Mutating a minibinder against an ECF sigma factor

The target is the RNA polymerase sigma-24 subunit, an ECF subfamily protein from Paenibacillus, possibly just one domain of it.

Target sequence: MEERTYSDLAGSACLGSETAFAELMSLLRRRLYSIAYSYLRNEEDALKVLQETVERAWTGCGRLRKPELFTPWMIAILIRCCADEQKVRRRGIPSERIYSDNHGKMTSDRDSDLEQRLERMKPKYRHVLMLRYTADLTAADIAAVLKCPEDTVNSRLHQGLKLLQLEVQPGGVFRHA

Starting binder sequence: DDDDDDDFDDDDEFYAYLDRGQADYFGDLSMEEFFALAAAASESSPGLRAFTDRVMDQFVSGDPRLEAILARRRQ

Co-folded model of the target and the binder:
Amino acid sequence: MEERTYSDLAGSACLGSETAFAELMSLLRRRLYSIAYSYLRNEEDALKVLQETVERAWTGCGRLRKPELFTPWMIAILIRCCADEQKVRRRGIPSERIYSDNHGKMTSDRDSDLEQRLERMKPKYRHVLMLRYTADLTAADIAAVLKCPEDTVNSRLHQGLKLLQLEVQPGGVFRHA
Amino acid sequence: DDDDDDDFDDDDEFYAYLDRGQADYFGDLSMEEFFALAAAASESSPGLRAFTDRVMDQFVSGDPRLEAILARRRQ
């Protein structure tokens, strides 16, 4: 019954039902929020980007000809919105963030050091790692979102983990992290 | 395993890759074209923000932490 209801909701939302769209967003809440937070690491920014994503999805869902693709379609929009927000943050640096980076303690928290390392990774590794390990998507989910083979996702996860481990391991990092 | 066409040096190249990979979702539109259409539609739809505000209210409903954050953000 609930499985049929989800499929019916996606179809109804794509036909213009405001109520079905709102219910669908509530059903996707946990996943969408986890993704936004994984990219932005700020609850207010995550909700800002989610509302922007909701606006774009509502505006465009009537163009989605295969309602069964609603969830990966919505997540793809969200990733682009998060990426756009990250570009704004790089260009519009708040003064306290600049001050902290310039005068921050050399004892970077492990979270801060990991975040810098993730930002320096190639996007193809960074995004699969973020979606898999901080947003709890399966490799199959990631493959559907990025429109690539699941084997490619698994390969990128493996290579990304190796790069991250080699950079933190004292013996291996200095050779070819 | 040498994926030079998948090797992205910066985020702009990754976004272009995402645009090409999303054609099944948007029919004849790229994601960039879709975002431009969405922006134009938002400019001509005065009730859109009011609707999406209600969607976000339902989205956070039942989570007092998210409800408080959304309310503060709207000030």

Every structure and outcome here is a computed prediction, and nothing has been measured in a lab.

1. We begin with D53Y and F59I, a mutant that scores level with the starting design, our reference. On binder helix 3, Tyr53 replaces a hydrogen bond to the target's Gln51 with packing against the same residue. Ile59 no longer reaches target Leu32 but stays against Met25, Arg29 and Leu50, which suggests that a smaller hydrophobic side chain can serve here.

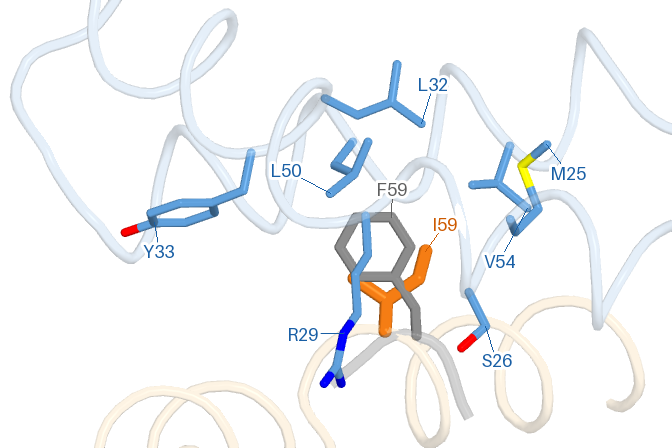
F59I beside target Met25, Arg29, Leu32 and Leu50, with the old side chain in gray, the new one in orange and target residues in blue. These views use one predicted model apiece and draw its polar contacts as dashes; the description keeps to bonds found in a majority of the models.

2. With R54M and I69V, the ranking is essentially unchanged, and the reference stays. The binder's Arg54 only grazes target Glu18, so methionine has little to give up. On helix 4, valine is a carbon shorter than isoleucine yet still lies against the target's Glu43, Glu44 and Leu47.

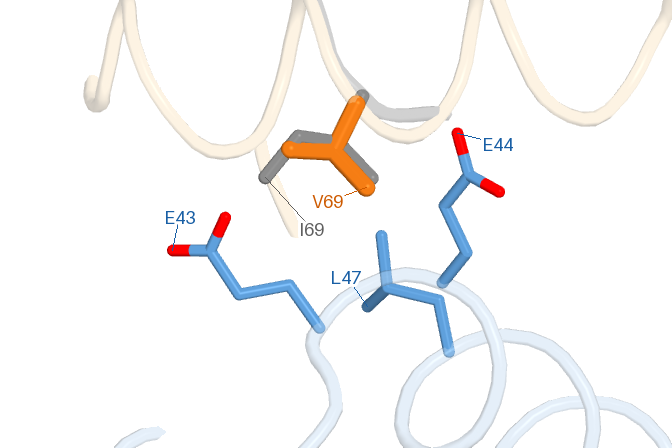
I69V with target Glu43, Glu44 and Leu47.

3. The pair Y15S and F26G is disfavored by the calculation. Both mutations remove rings from helix 1. Binder residue 15 shifts from target Ala83 to Arg80, while residue 26 gives up target Trp73 and Ile77, making only a backbone hydrogen bond to target Arg65. Lost hydrophobic packing is a plausible cause, though we cannot divide the blame.

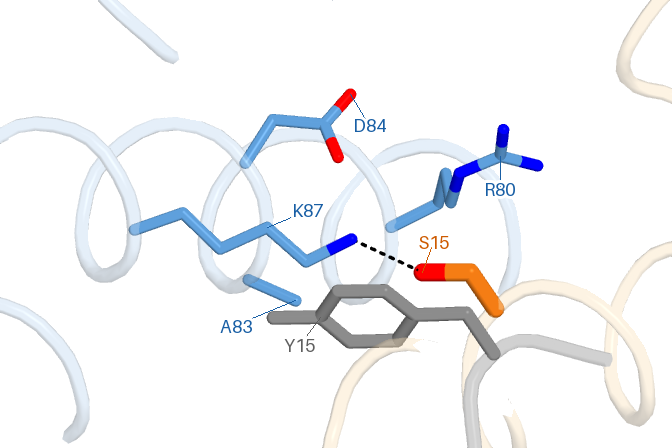
Y15S with target Arg80, Ala83, Asp84 and Lys87.

4. F8H together with F14I makes no clear difference. In the binder's opening loop, His8 lets go of the target's Pro123 and Lys124. On helix 1, Ile14 keeps target His127 and exchanges Pro123 for Ile79. Neither ring seems essential, although new hydrogen bonds from the binder's Tyr15 and Tyr17 may offset a loss.

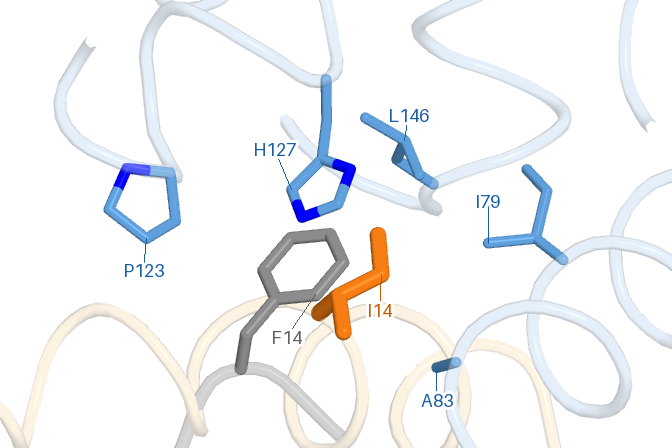
F14I with target Ile79, Pro123 and His127.

5. Combine Y15W, E32F, F34M and L70K, and the mutant is predicted to bind worse. The binder's Trp15 spreads from target Ala83 onto Ile79 and Arg80, and on helix 2, Met34 trades target Arg56 for Trp73. Binder positions 32 and 70 hardly engage either way. Meanwhile the binder's Tyr25 loses target Trp73, so the bigger ring's gains may come at a cost elsewhere.

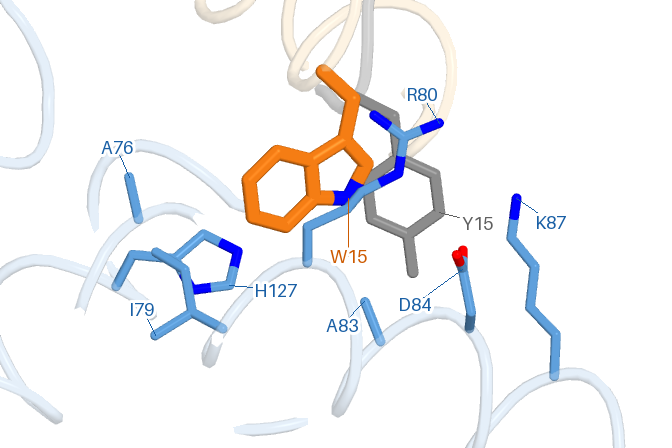
Y15W with target Ile79, Arg80 and Ala83.

6. Next come D3F, Y15F, L29Y and F59H, which score below the reference. Binder Phe3 finds no lasting partner, Phe15 touches more of the target than tyrosine does, and Tyr29, in a loop, adds a hydrogen bond to target Arg63. His59, however, loses target Met25 and Leu32. Since isoleucine is tolerated there, histidine may be too polar for this patch, but it is only one suspect.

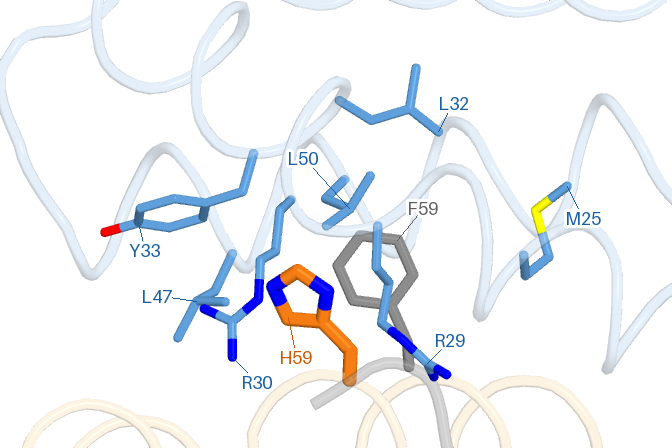
F59H with target Met25, Arg29, Leu32 and Leu50.

7. The mutant carrying Q22M, L37R, L48K and L66A ranks worse. On binder helix 1, Met22 touches target Trp73 but cannot make glutamine's hydrogen bond to the target's Val145 backbone. Arg37 brings a positive charge close to target Arg63. Lys48 leaves target Trp58, and Ala66 falls short of target Tyr33. Any of these could contribute.

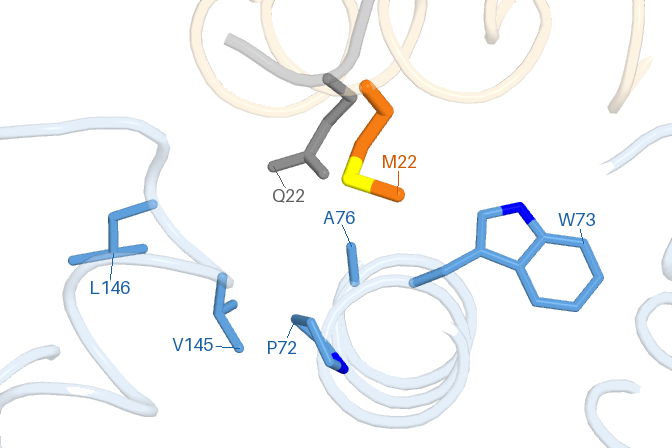
Q22M with target Trp73 and Val145.

8. D12T, V60Q, R65L and I69K give what is expected to be a much weaker binder. Binder residue 12 loses its salt bridge to target Lys87, while residue 60 stays marginal. On helix 4, Leu65 cannot pair with target Glu43, and Lys69 abandons target Glu43, Glu44 and Leu47. The binder's Arg72 and Arg73 lose contacts too, suggesting that this helix loosens as a whole.

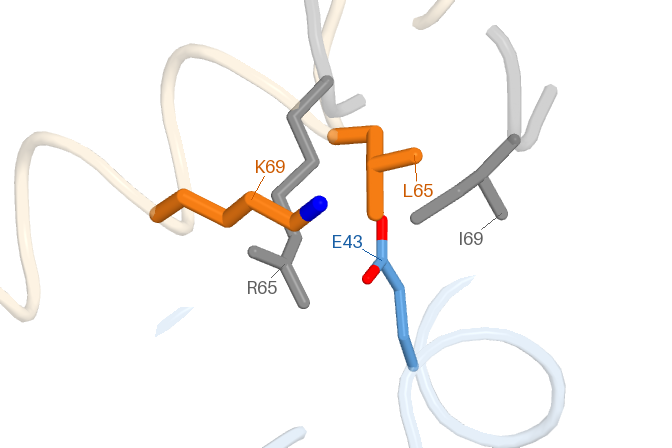
I69K and R65L near target Glu43, with the old binder laid onto the new pose.

9. The calculation disfavors F26K with D53H. The binder's His53 preserves the hydrogen bond to target Gln51, but Lys26 turns from target Trp73 and Ile77 toward Arg63. Like glycine earlier, lysine leaves that hydrophobic surface, so I infer that a large nonpolar side chain suits position 26.

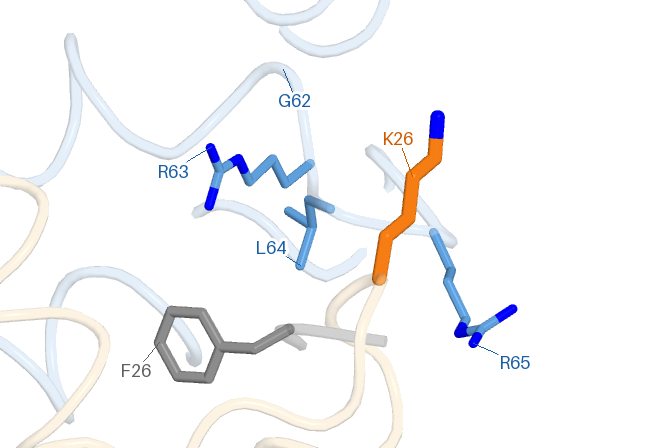
F26K near target Arg63 and Arg65, with the old binder laid onto the new pose.

10. Now take D24E, M31W, T52V and F59I. This mutant is predicted to bind better and becomes the reference. The binder's longer Glu24 keeps the salt bridge to target Lys147 and also reaches Leu69. On helix 2, Trp31 adds target Ile77 to methionine's contacts with Ala76 and Arg80. Val52 stays against target Glu55 without threonine's hydrogen bond, and Ile59 holds target Met25 and Arg29. The broad tryptophan ring is an appealing explanation, but no mutant isolates it.

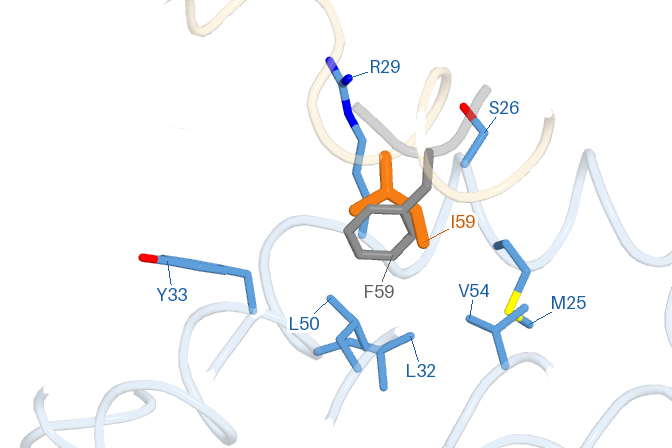
F59I with target Met25, Arg29, Leu32 and Leu50.

11. Against this reference, D11F, F14M, Y15Q and L37P rank worse. Binder Phe11 swaps a salt bridge with target Arg126 for packing against Tyr39, Ala83 and Gln86. Met14 moves from target Pro123 to Ile79, and Gln15 retains little of tyrosine's contact with the target. Pro37 loses target Arg63 and, lacking a backbone amide hydrogen, may also strain helix 2.

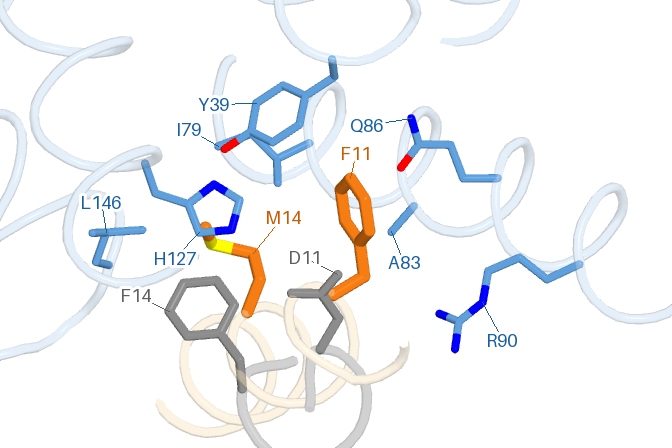
D11F and F14M with target Tyr39, Ile79, Ala83, Gln86, His127 and Leu146.

12. Q58E and S61A score about even with the reference, which we keep. These binder residues, at the end of helix 3 and just beyond, hydrogen-bond to target Arg29 through their backbones. Both bonds survive, which probably explains why the side chains matter so little.

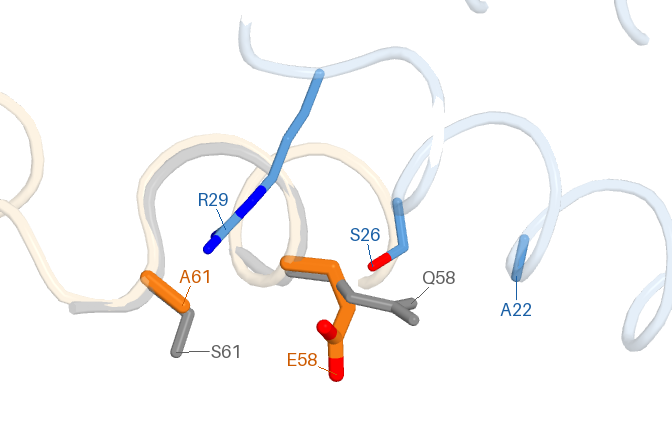
Q58E and S61A with target Ala22, Ser26 and Arg29.

13. For D1L, W31Y, Q58L and R73Y, the prediction is weaker binding. Binder residue 1 stays out of contact, Leu58 adds a touch on target Ser26, and Tyr73 keeps target Lys48 but loses Glu44. Tyr31 gains a hydrogen bond to target Asp84 while giving up Ala76 and Ile77, perhaps a poor exchange for tryptophan's wider nonpolar face.

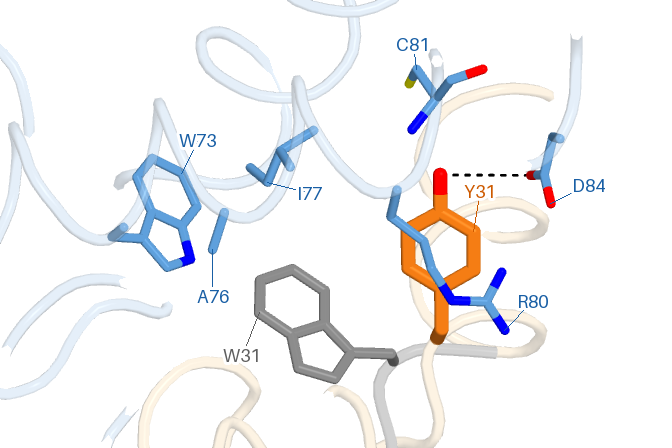
W31Y with target Ala76, Ile77, Arg80 and Asp84.

14. G21K with F35K is favored by the calculation, and we carry both forward into a new reference. The binder's Lys21 only brushes target Leu146 and Lys147, though replacing glycine may steady helix 1. On helix 2, Lys35 gives up phenylalanine's packing against target Ile77 and Arg80, keeps Arg56, and forms a salt bridge to Asp84. With binder Trp31 already covering the first two, a charge may be more useful here than another ring, although the mutations are not tested separately.

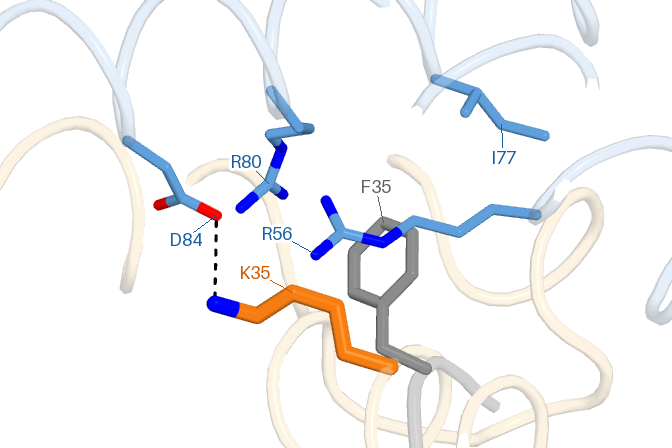
F35K with target Arg56, Ile77, Arg80 and Asp84.

15. Y15N, E24Q, W31M and S61Q score far below the reference. Binder Asn15 keeps target Arg80 but loses Ala83 and a hydrogen bond to His127. Neutral Gln24 forfeits salt bridges to target Lys66 and Lys147. Met31 disengages, where tryptophan lies across target Ile77, Arg80 and Cys81 and hydrogen-bonds to Asp84. Gln61 keeps its backbone bond, so the other mutations are likelier causes.

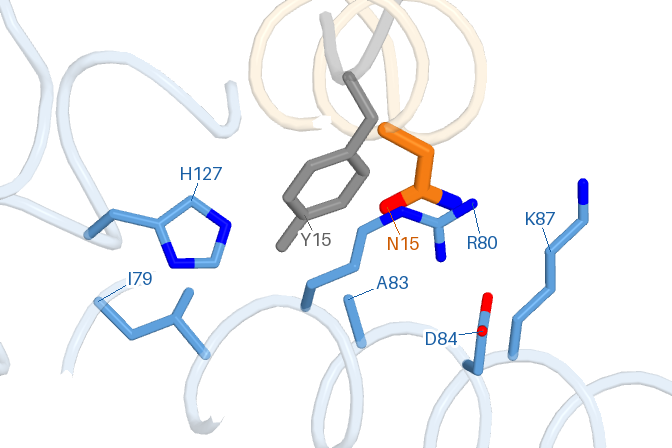
Y15N with target Arg80, Ala83 and His127.

16. D10T and Q58L rank alongside the reference and are not kept. Binder residue 10, in the opening loop, only skims target Pro123 in either form. Leu58 adds contact with target Ala22 and retains the backbone bond to Arg29, again suggesting a permissive position.

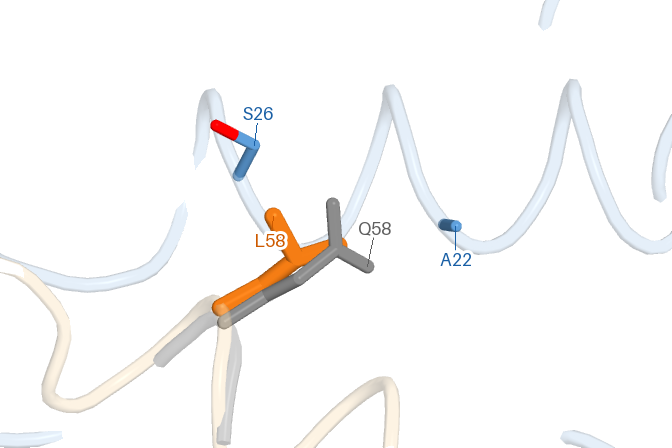
Q58L with target Ala22 and Ser26.

17. The Q22H and L66I mutant is expected to be a weaker binder. Binder His22 keeps the hydrogen bond to the target's Val145 backbone and adds contact with Ala76, while Ile66 still meets target Tyr33 and Leu47. These contacts do not explain the drop, though the binder's Val52, Val60 and Arg65 each lose some packing.

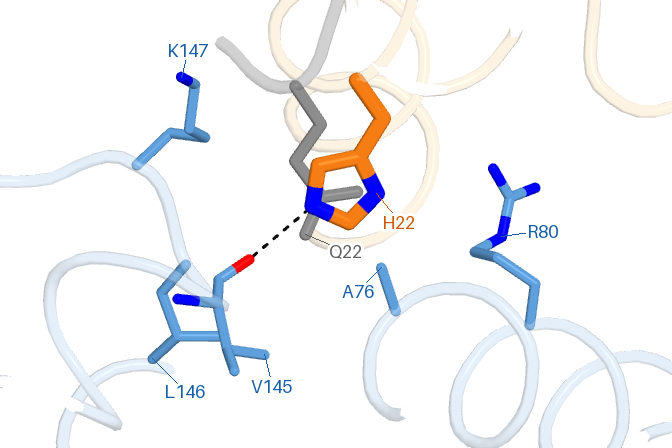
Q22H with target Ala76, Val145 and Lys147.

The best design is therefore mutant 14, which carries G21K, D24E, M31W, F35K, T52V and F59I. It ranks better than the start, and its interface is predicted with confidence.

Final binder sequence: DDDDDDDFDDDDEFYAYLDRKQAEYFGDLSWEEFKALAAAASESSPGLRAFVDRVMDQIVSGDPRLEAILARRRQ

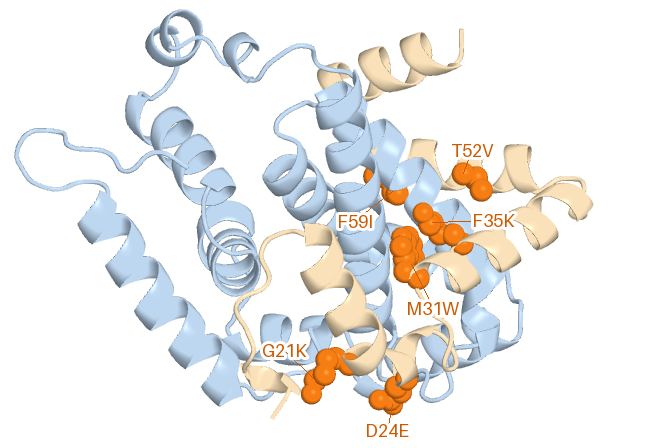
The final complex, with the target in pale blue, the binder in pale orange and the side chains that differ from the start as orange spheres.

So what does this target want? Since the mutations come in groups, each preference is an inference. The predictions favor aromatic binder residues at 25, 26, 31 and 34, covering the target surface from Trp73 to Cys81, with tryptophan at 31. They favor keeping binder Tyr15 beside target Ala83 and His127, and Gln22 by the Val145 backbone. Further along, the binder's Leu48, Phe51, Val55, Met56 and Ile59 supply nonpolar contact around target Phe21, Met25, Leu50 and Trp58, while Leu66 and Ile69 meet target Tyr33 and Leu47.

Around this packing, the predictions favor complementary charges: binder acids at 11, 12, 19 and 24 facing target Arg126, Lys87, Arg80 and Lys147, and binder bases at 35 and 65 facing target Asp84 and Glu43. Binder positions 8, 10, 53, 58 and 61 look tolerant. The calculation disfavors mutants that replace the rings at 15, 26 or 31, put polar side chains at 48, 59 or 69, or remove the charges at 11, 12, 24 or 65, even when new contacts appear in return.